Replacements in a minibinder against a Macrococcus DUF2691 family protein

The surface covered by the binder on this Macrococcus DUF2691 family protein combined acidic and polar loops with exposed aromatic and aliphatic side chains. The starting design, an 87-residue minibinder, met it with an arginine-rich first helix, its third strand and several loop residues. All structures and binding outcomes described here were computed rather than measured.

Target sequence: MKWEVISMQGFILNEKGYVTFPYEILKHIEPYVKSLKWKVRCVEHNNPDNESFPLNEPHDYFLDGEQLFSLLQQYAHVQWIWGVLSGFPRELSWQEIKGKSNCYDITVDQPYLQNGLCHIEPQAVFELIALDSSETYVLIDDDAIISSLSSHFPHAERLESEFKKR

Starting binder sequence: MKYKFTNPEPTEQDRKNAELMLRAAKRRARSGRPAREPLDAEGYRNVKKYVVEVTDDDGKRYLVERIVAINEKGRQVILGLDMTPLD

The predicted pose of the binder on its target:
Amino acid sequence: MKWEVISMQGFILNEKGYVTFPYEILKHIEPYVKSLKWKVRCVEHNNPDNESFPLNEPHDYFLDGEQLFSLLQQYAHVQWIWGVLSGFPRELSWQEIKGKSNCYDITVDQPYLQNGLCHIEPQAVFELIALDSSETYVLIDDDAIISSLSSHFPHAERLESEFKKR
Amino acid sequence: MKYKFTNPEPTEQDRKNAELMLRAAKRRARSGRPAREPLDAEGYRNVKKYVVEVTDDDGKRYLVERIVAINEKGRQVILGLDMTPLD
Repeated sequence: MKWEVISMQGFILNEKGYVTFPYEILKHIEPYVKSLKWKVRCVEHNNPDNESFPLNEPHDYFLDGEQLFSLLQQYAHVQWIWGVLSGFPRELSWQEIKGKSNCYDITVDQPYLQNGLCHIEPQAVFELIALDSSETYVLIDDDAIISSLSSHFPHAERLESEFKKR
Repeated sequence: MKYKFTNPEPTEQDRKNAELMLRAAKRRARSGRPAREPLDAEGYRNVKKYVVEVTDDDGKRYLVERIVAINEKGRQVILGLDMTPLD
């Protein structure tokens, strides 16, 4: 029997030391993060010491990778409750990225779990999803980045689906 | 399920934090996720539970329950977040 293998891979990150702290994950792949363009949406966050992360609901935000990385580092101590980071190849224009935006309800729409392993944003090559302050999902197209993150998070569960239904 | 925590009287900042958390708590309630059982608090310190009444922009009242702790890196985390309508 011949089966096709899904090439995109993903991780579930739920360990106490880094759950829903995006910087604790993305700091390990800084050059990669900086090489992409980013869409940020659905962010709700903890507000320690009355500090508010600036990229929060109800808006979608569009940043280059250096801007995003700097803000995540500045607010590294702020836990996300909900939120999505979607990374796009730099060759895509902002008009293309914004023009394909659709409504998304993070609480009920989990296509990466419901429809098989897939991105929320079809044009994205990397996504990080913080759910309910308890789980972070990371969806990755690039094998080198998969390898780097798996070495830093050895206990992460893999999301890559098998071709069997169980 | 029980774990050990304190129930301190909320400060003004804790009440403000509950107001900011109301949108996230409403989002959780809309998701249909079950009420979160308290997470295993082993390895966290200063586990505290706050129950704060919050009024939204429409004048509707809610009790917002937050369970907070300090993780091993010294950062505040939310271990539980729920809300109960009062109206």

Each round began from the incumbent, the best design up to that point. Residues belong to the binder unless identified as the target's.

Round 1. Leu20Thr/Arg27Leu/Glu42Tyr/Ile78Thr lowered predicted affinity and was dropped. In the first helix, Arg27 had formed salt bridges with target Glu44 and Glu57; leucine still lay against target Trp82 and Thr107 but offered no charge. In the third strand, Thr78 kept the backbone hydrogen bond to target Gln79 but lost the packing against target Ile81. Thr20 shifted from target Asn47 to His45, and Tyr42 only grazed target Lys16. Lost charge pairing and nonpolar contact were both plausible causes.

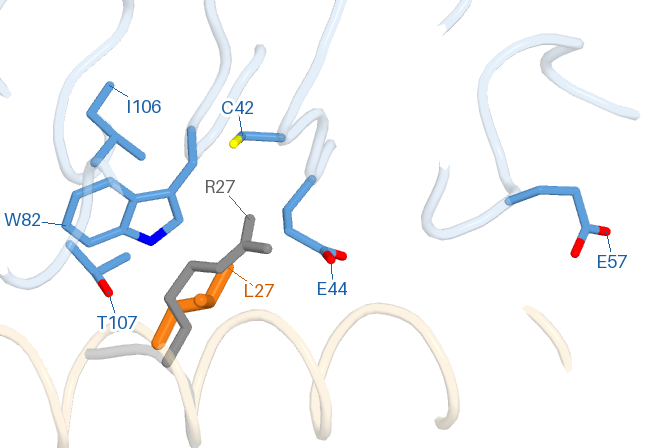
Arg27Leu, with the old side chain in gray, the new one in orange and target residues, including Glu44, Glu57 and Trp82, in blue. Dashes in these pictures mark polar contacts in a single prediction; only those that persist from model to model count as bonds in the text.

Round 2. With Ala24Arg/Arg36Met, the design was far less likely to bind, by the model, and the incumbent stayed. No reliable pose emerged. Helix residue Ala24 had sat against target Glu44 and Ile81, with its backbone hydrogen-bonded to target Trp82, so arginine may have been too large there. Methionine, meanwhile, could not reproduce the salt bridge from loop residue Arg36 to target Asp132.

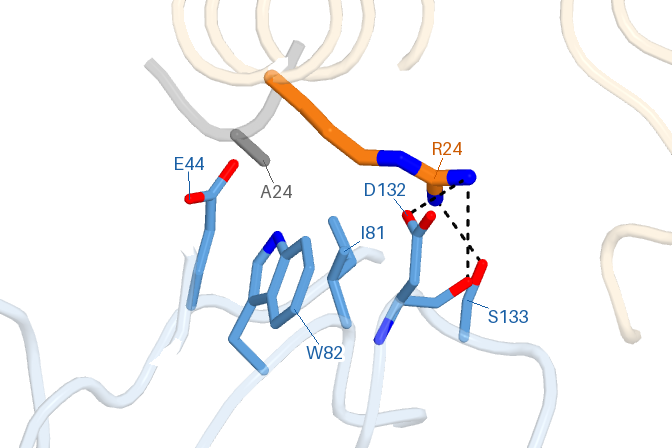
Ala24Arg, shown with target Glu44, Ile81, Trp82 and Asp132.

Round 3. Arg75Tyr was predicted to bind more tightly and became the incumbent. This third-strand arginine had rested against target Phe21, Glu24 and His77, forming a salt bridge with the glutamate. Tyrosine kept those neighbors, hydrogen-bonded to target Glu24, and packed against target Ala76 where arginine had bonded to its backbone. An aromatic ring with a polar tip apparently suited this partly aromatic patch. Elsewhere, Arg27 gained a salt bridge to target Asp105.

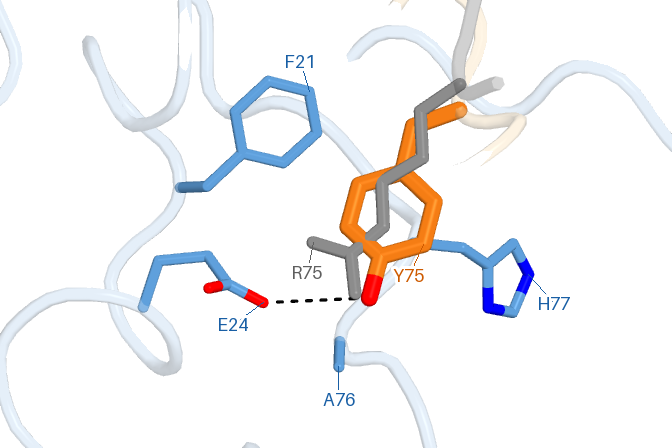
Arg75Tyr among target Phe21, Glu24, Ala76 and His77.

Round 4. Arg28Thr/Val77Leu reduced predicted binding and was not kept. In the helix, Thr28 replaced a salt bridge to target Asp132 with a hydrogen bond and no longer reached target Trp82. In the third strand, Leu77 touched target Gly17 as well as Phe21, while nearby Tyr75 lost its hold on target Glu24. Either the shorter helix residue or the bulkier strand residue could have been responsible.

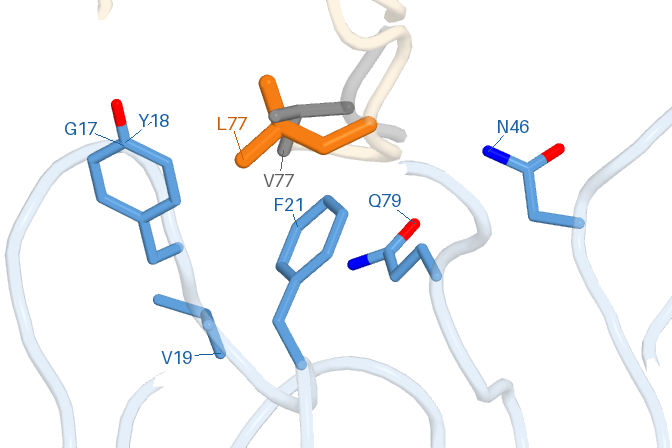
Val77Leu with target residues including Gly17, Phe21 and Gln79.

Round 5. After Phe5Asn/Thr6Val, predicted affinity rose, and both replacements were carried forward alongside Tyr75. Neither of these loop positions near the amino terminus made steady contact with the target before or after, so the contacts did not explain the gain.

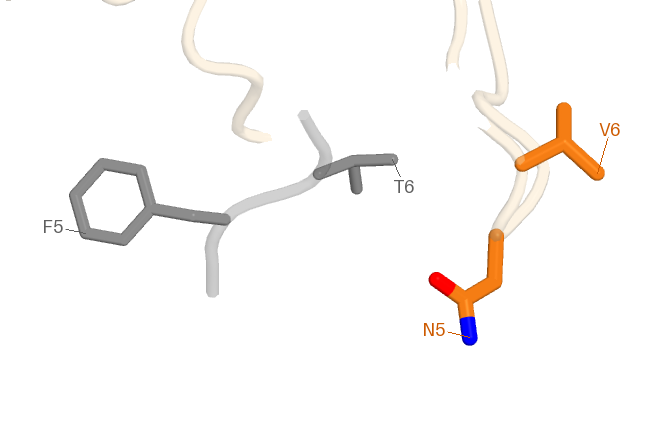
Phe5Asn/Thr6Val, with the old binder laid onto the new pose and no target residue close enough to draw.

Round 6. Asn17Asp was predicted to bind more weakly, so the asparagine stayed. It had packed from the helix against target Pro48, whereas aspartate merely brushed target Asn47. Arg66 also lost its hydrogen bond to target Asn46, although Asp40 gained a salt bridge to target Lys16. A negative charge may have been unwelcome beside a target loop that already carried acidic residues.

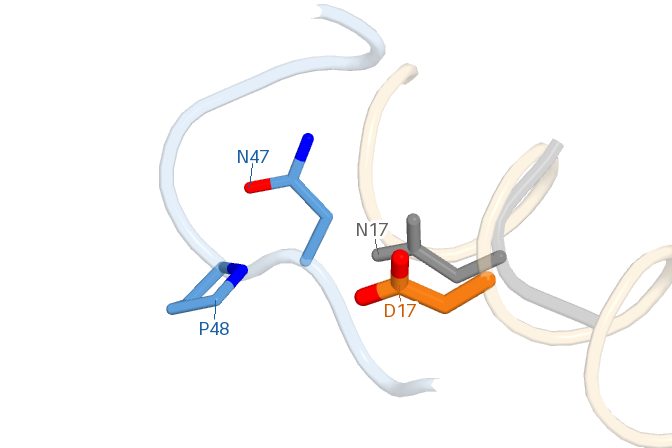
Asn17Asp beside target Asn47 and Pro48.

Round 7. Asn46Asp/Val68Ile made the design less likely to bind, by the model, and was set aside. The binder's own position 46 lay in a loop and position 68 in its second strand. Neither engaged the target steadily in either form, leaving the decline unexplained.

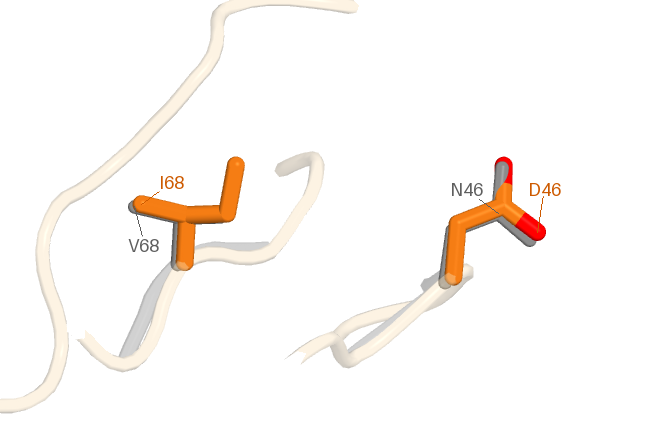
Asn46Asp/Val68Ile in the binder, with no target residue near enough to be shown.

Round 8. Arg27Met/Arg30Lys/Ser31Leu/Arg66Met sharply reduced predicted binding and was discarded. The salt bridges from Arg27 to target Glu44 and Asp105, and from Arg30 to target Asp105, disappeared, as did the hydrogen bond from second-strand Arg66 to target Asn46. The pose shifted: Met27 lay against target Gln110 and Leu131, and Ala24 left target Ile81 and Trp82. The charge pairs may have held the helix in register, though the added bulk at position 31 could also have displaced it.

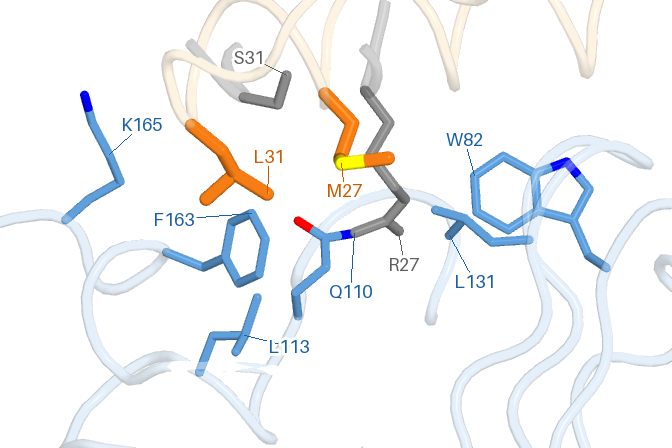
Arg27Met/Ser31Leu, with the old binder laid onto the new pose and target residues including Trp82, Gln110, Leu113 and Leu131.

Round 9. Arg23Lys/Arg36Glu/Ile78Tyr/Leu81Phe was predicted to bind far worse and was rejected. The variant could not be placed with confidence. In the incumbent, helix residue Arg23 paired with target Glu44, Arg36 lay against target Ser134, Ile78 packed against target Asn46 and Ile81, and Leu81 lightly touched that same isoleucine. The aromatic rings may have crowded the third strand's contact surface, and Glu36 may have been repelled by nearby target Asp132.

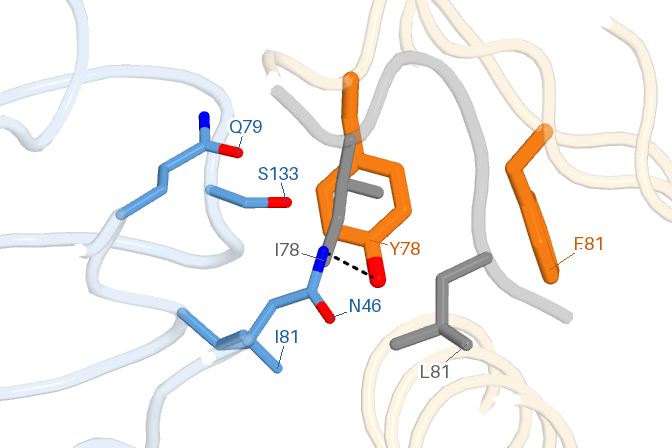
Ile78Tyr/Leu81Phe with target Asn46, Gln79, Ile81 and Ser133.

Round 10. With Gln13Lys/Arg23Glu/Gln76Pro/Ile78Val, predicted affinity fell steeply, and the incumbent stood. There was no dependable pose, so any explanation rested on the earlier contacts. Glu23 reversed a charge that had paired with target Glu44. Proline removed the glutamine that had hydrogen-bonded to target Asn46 and may have distorted the third strand, where Val78 also offered less packing surface. Gln13 had only skimmed target Pro48 and Asp49.

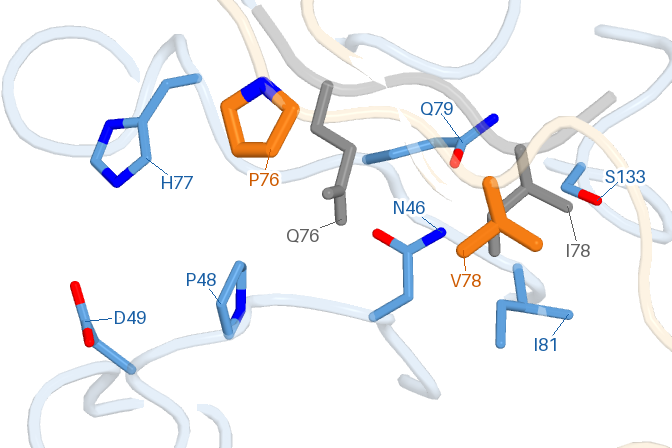
Gln76Pro/Ile78Val with target residues including Asn46, Pro48, Gln79 and Ile81.

Round 11. Arg27Met/Arg28Gln/Arg33Pro/Glu42Asp left the design much less likely to bind, by the model, and went no further. No convincing complex was obtained. The arginines had formed salt bridges across the acidic surface: Arg27 with target Glu44 and Asp105, Arg28 with target Asp132, and loop residue Arg33 with target Asp132 and Glu135. Each had also leaned on target Trp82. Their joint removal seemed a likelier cause than shortening Glu42, which bonded to target Lys16 through the backbone, but the effects were not separated.

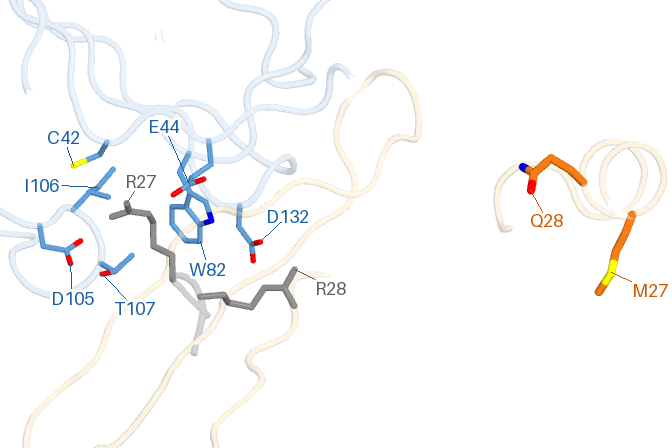
Arg27Met/Arg28Gln, with the variant laid onto the earlier pose near target Glu44, Trp82, Asp105 and Asp132.

Round 12. Val68Ile, this time alone, was predicted to bind worse, and valine was retained. The position still had no steady target contact. As in round 6, Arg66 lost its hydrogen bond to target Asn46 while Asp40 paired with target Lys16. The larger side chain may have disturbed the second strand, which could also have contributed to the result of round 7.

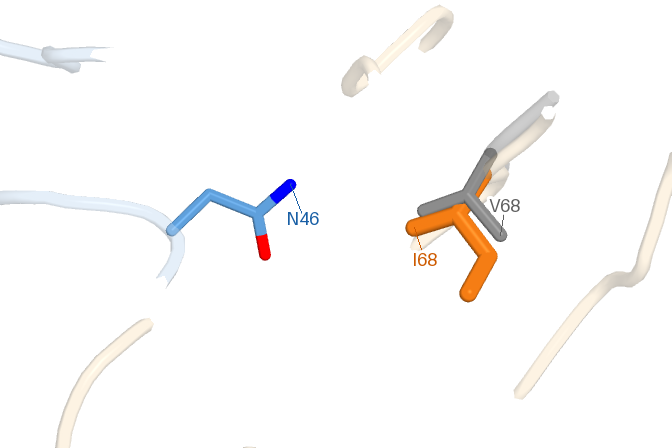
Val68Ile, shown with target Asn46.

Round 13. Met1His/Ser31Gln/Arg33Gln/Lys73Tyr greatly reduced predicted binding and was not adopted. Its placement on the target was uncertain. The replacements removed the loop charges through which Arg33 had paired with target Asp132 and Glu135, and Lys73 with target Glu24. They also enlarged Ser31, which had fitted against target Thr107. Any of these could have mattered, whereas Met1 had no steady contact to lose.

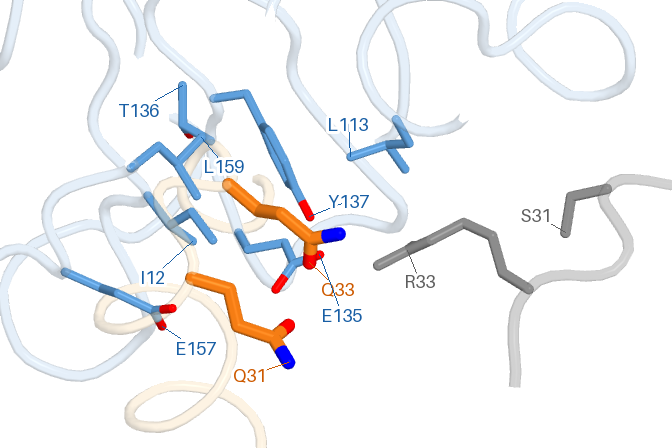
Ser31Gln/Arg33Gln, with the variant laid onto the earlier pose and target residues including Leu113, Glu135 and Tyr137.

Round 14. Ala25Leu/Tyr50Lys/Glu65Arg/Leu79Met improved predicted binding, and the whole set entered the incumbent. In the first strand, Tyr50 had made no steady target contact, but lysine formed a salt bridge with target Asp49. Gln13 gained packing against that aspartate and a hydrogen bond to target Ser52, although Asp14 now also lay near the aspartate's like charge. Positions 25, 65 and 79 stayed off the interface. The new charge pair was an attractive explanation, but Lys50 was never tested alone.

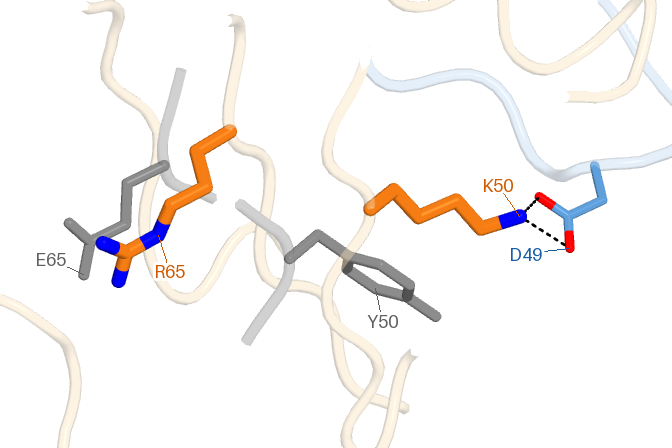
Tyr50Lys/Glu65Arg, shown with target Asp49.

Round 15. Arg66Met/Tyr75Arg/Val77Gln/Leu81Ala was predicted to bind far more weakly, leaving the incumbent in place. Met66 gave up hydrogen bonds to target Asn46 and the backbone of target Asn47. Arg75 regained its salt bridge to target Glu24 but did not pack against target Phe21 as tyrosine had. Gln77 put a polar group beside that ring, and Ala81 lost a marginal contact with target Ile81. Undoing round 3 probably accounted for some of the decline.

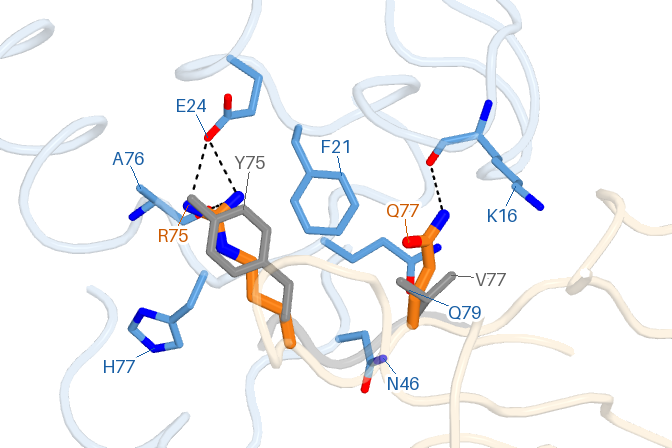
Tyr75Arg/Val77Gln with target residues including Lys16, Phe21, Glu24 and His77.

Round 16. Arg36Asn caused a large fall in predicted affinity and was not kept. Arginine had stretched from its loop along target Asp132, Ser133 and Ser134, hydrogen-bonding to the serine. Asparagine managed only a hydrogen bond to the backbone of target Asp132, and Gln13 lost its contacts with target Asp49 and Ser52. This single replacement suggested that arginine's reach, and perhaps its charge, mattered here, consistent with rounds 2 and 9.

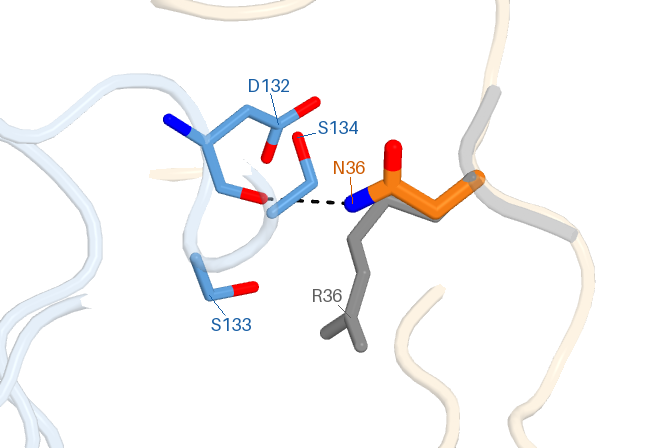
Arg36Asn beside target Asp132, Ser133 and Ser134.

The best design overall was the incumbent from round 14, carrying Phe5Asn/Thr6Val/Ala25Leu/Tyr50Lys/Glu65Arg/Arg75Tyr/Leu79Met. It was predicted to bind far better than the start, with a confidently modelled interface.

Final binder sequence: MKYKNVNPEPTEQDRKNAELMLRALKRRARSGRPAREPLDAEGYRNVKKKVVEVTDDDGKRYLVRRIVAINEKGYQVIMGLDMTPLD

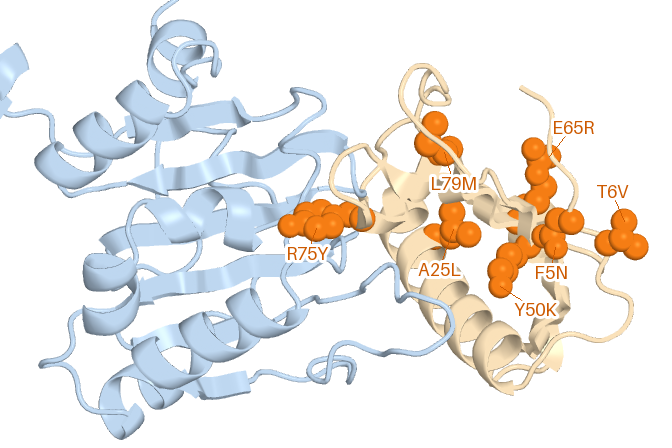
The whole final complex, with the target in pale blue, the binder in pale orange and side chains that differ from the start as orange spheres.

The predictions favored long, positively charged side chains facing the target's acidic surface: Arg23, Arg27, Arg28, Arg30 and Arg33 toward target Glu44, Asp105, Asp132 and Glu135, and Arg36 along target Asp132 to Ser134. Of these, only Arg36 was tested alone. The favored design also kept small residues at helix positions 24 and 31, paired Lys48 and Lys50 with target Asp49 and Lys73 with target Glu24, and offered hydrogen bonds from Arg66 and Gln76 to target Asn46 and Asn47.

On the third strand, the predictions preferred tyrosine to arginine at position 75, alongside nonpolar Val77 against target Phe21 and Ile78 against target Ile81. They disfavored asparagine at 36, aspartate at 17 and isoleucine at 68 individually. They also argued against combinations that removed or reversed the positive charges, enlarged positions 24 or 31, or introduced proline at 76 or aromatic rings at 78 and 81.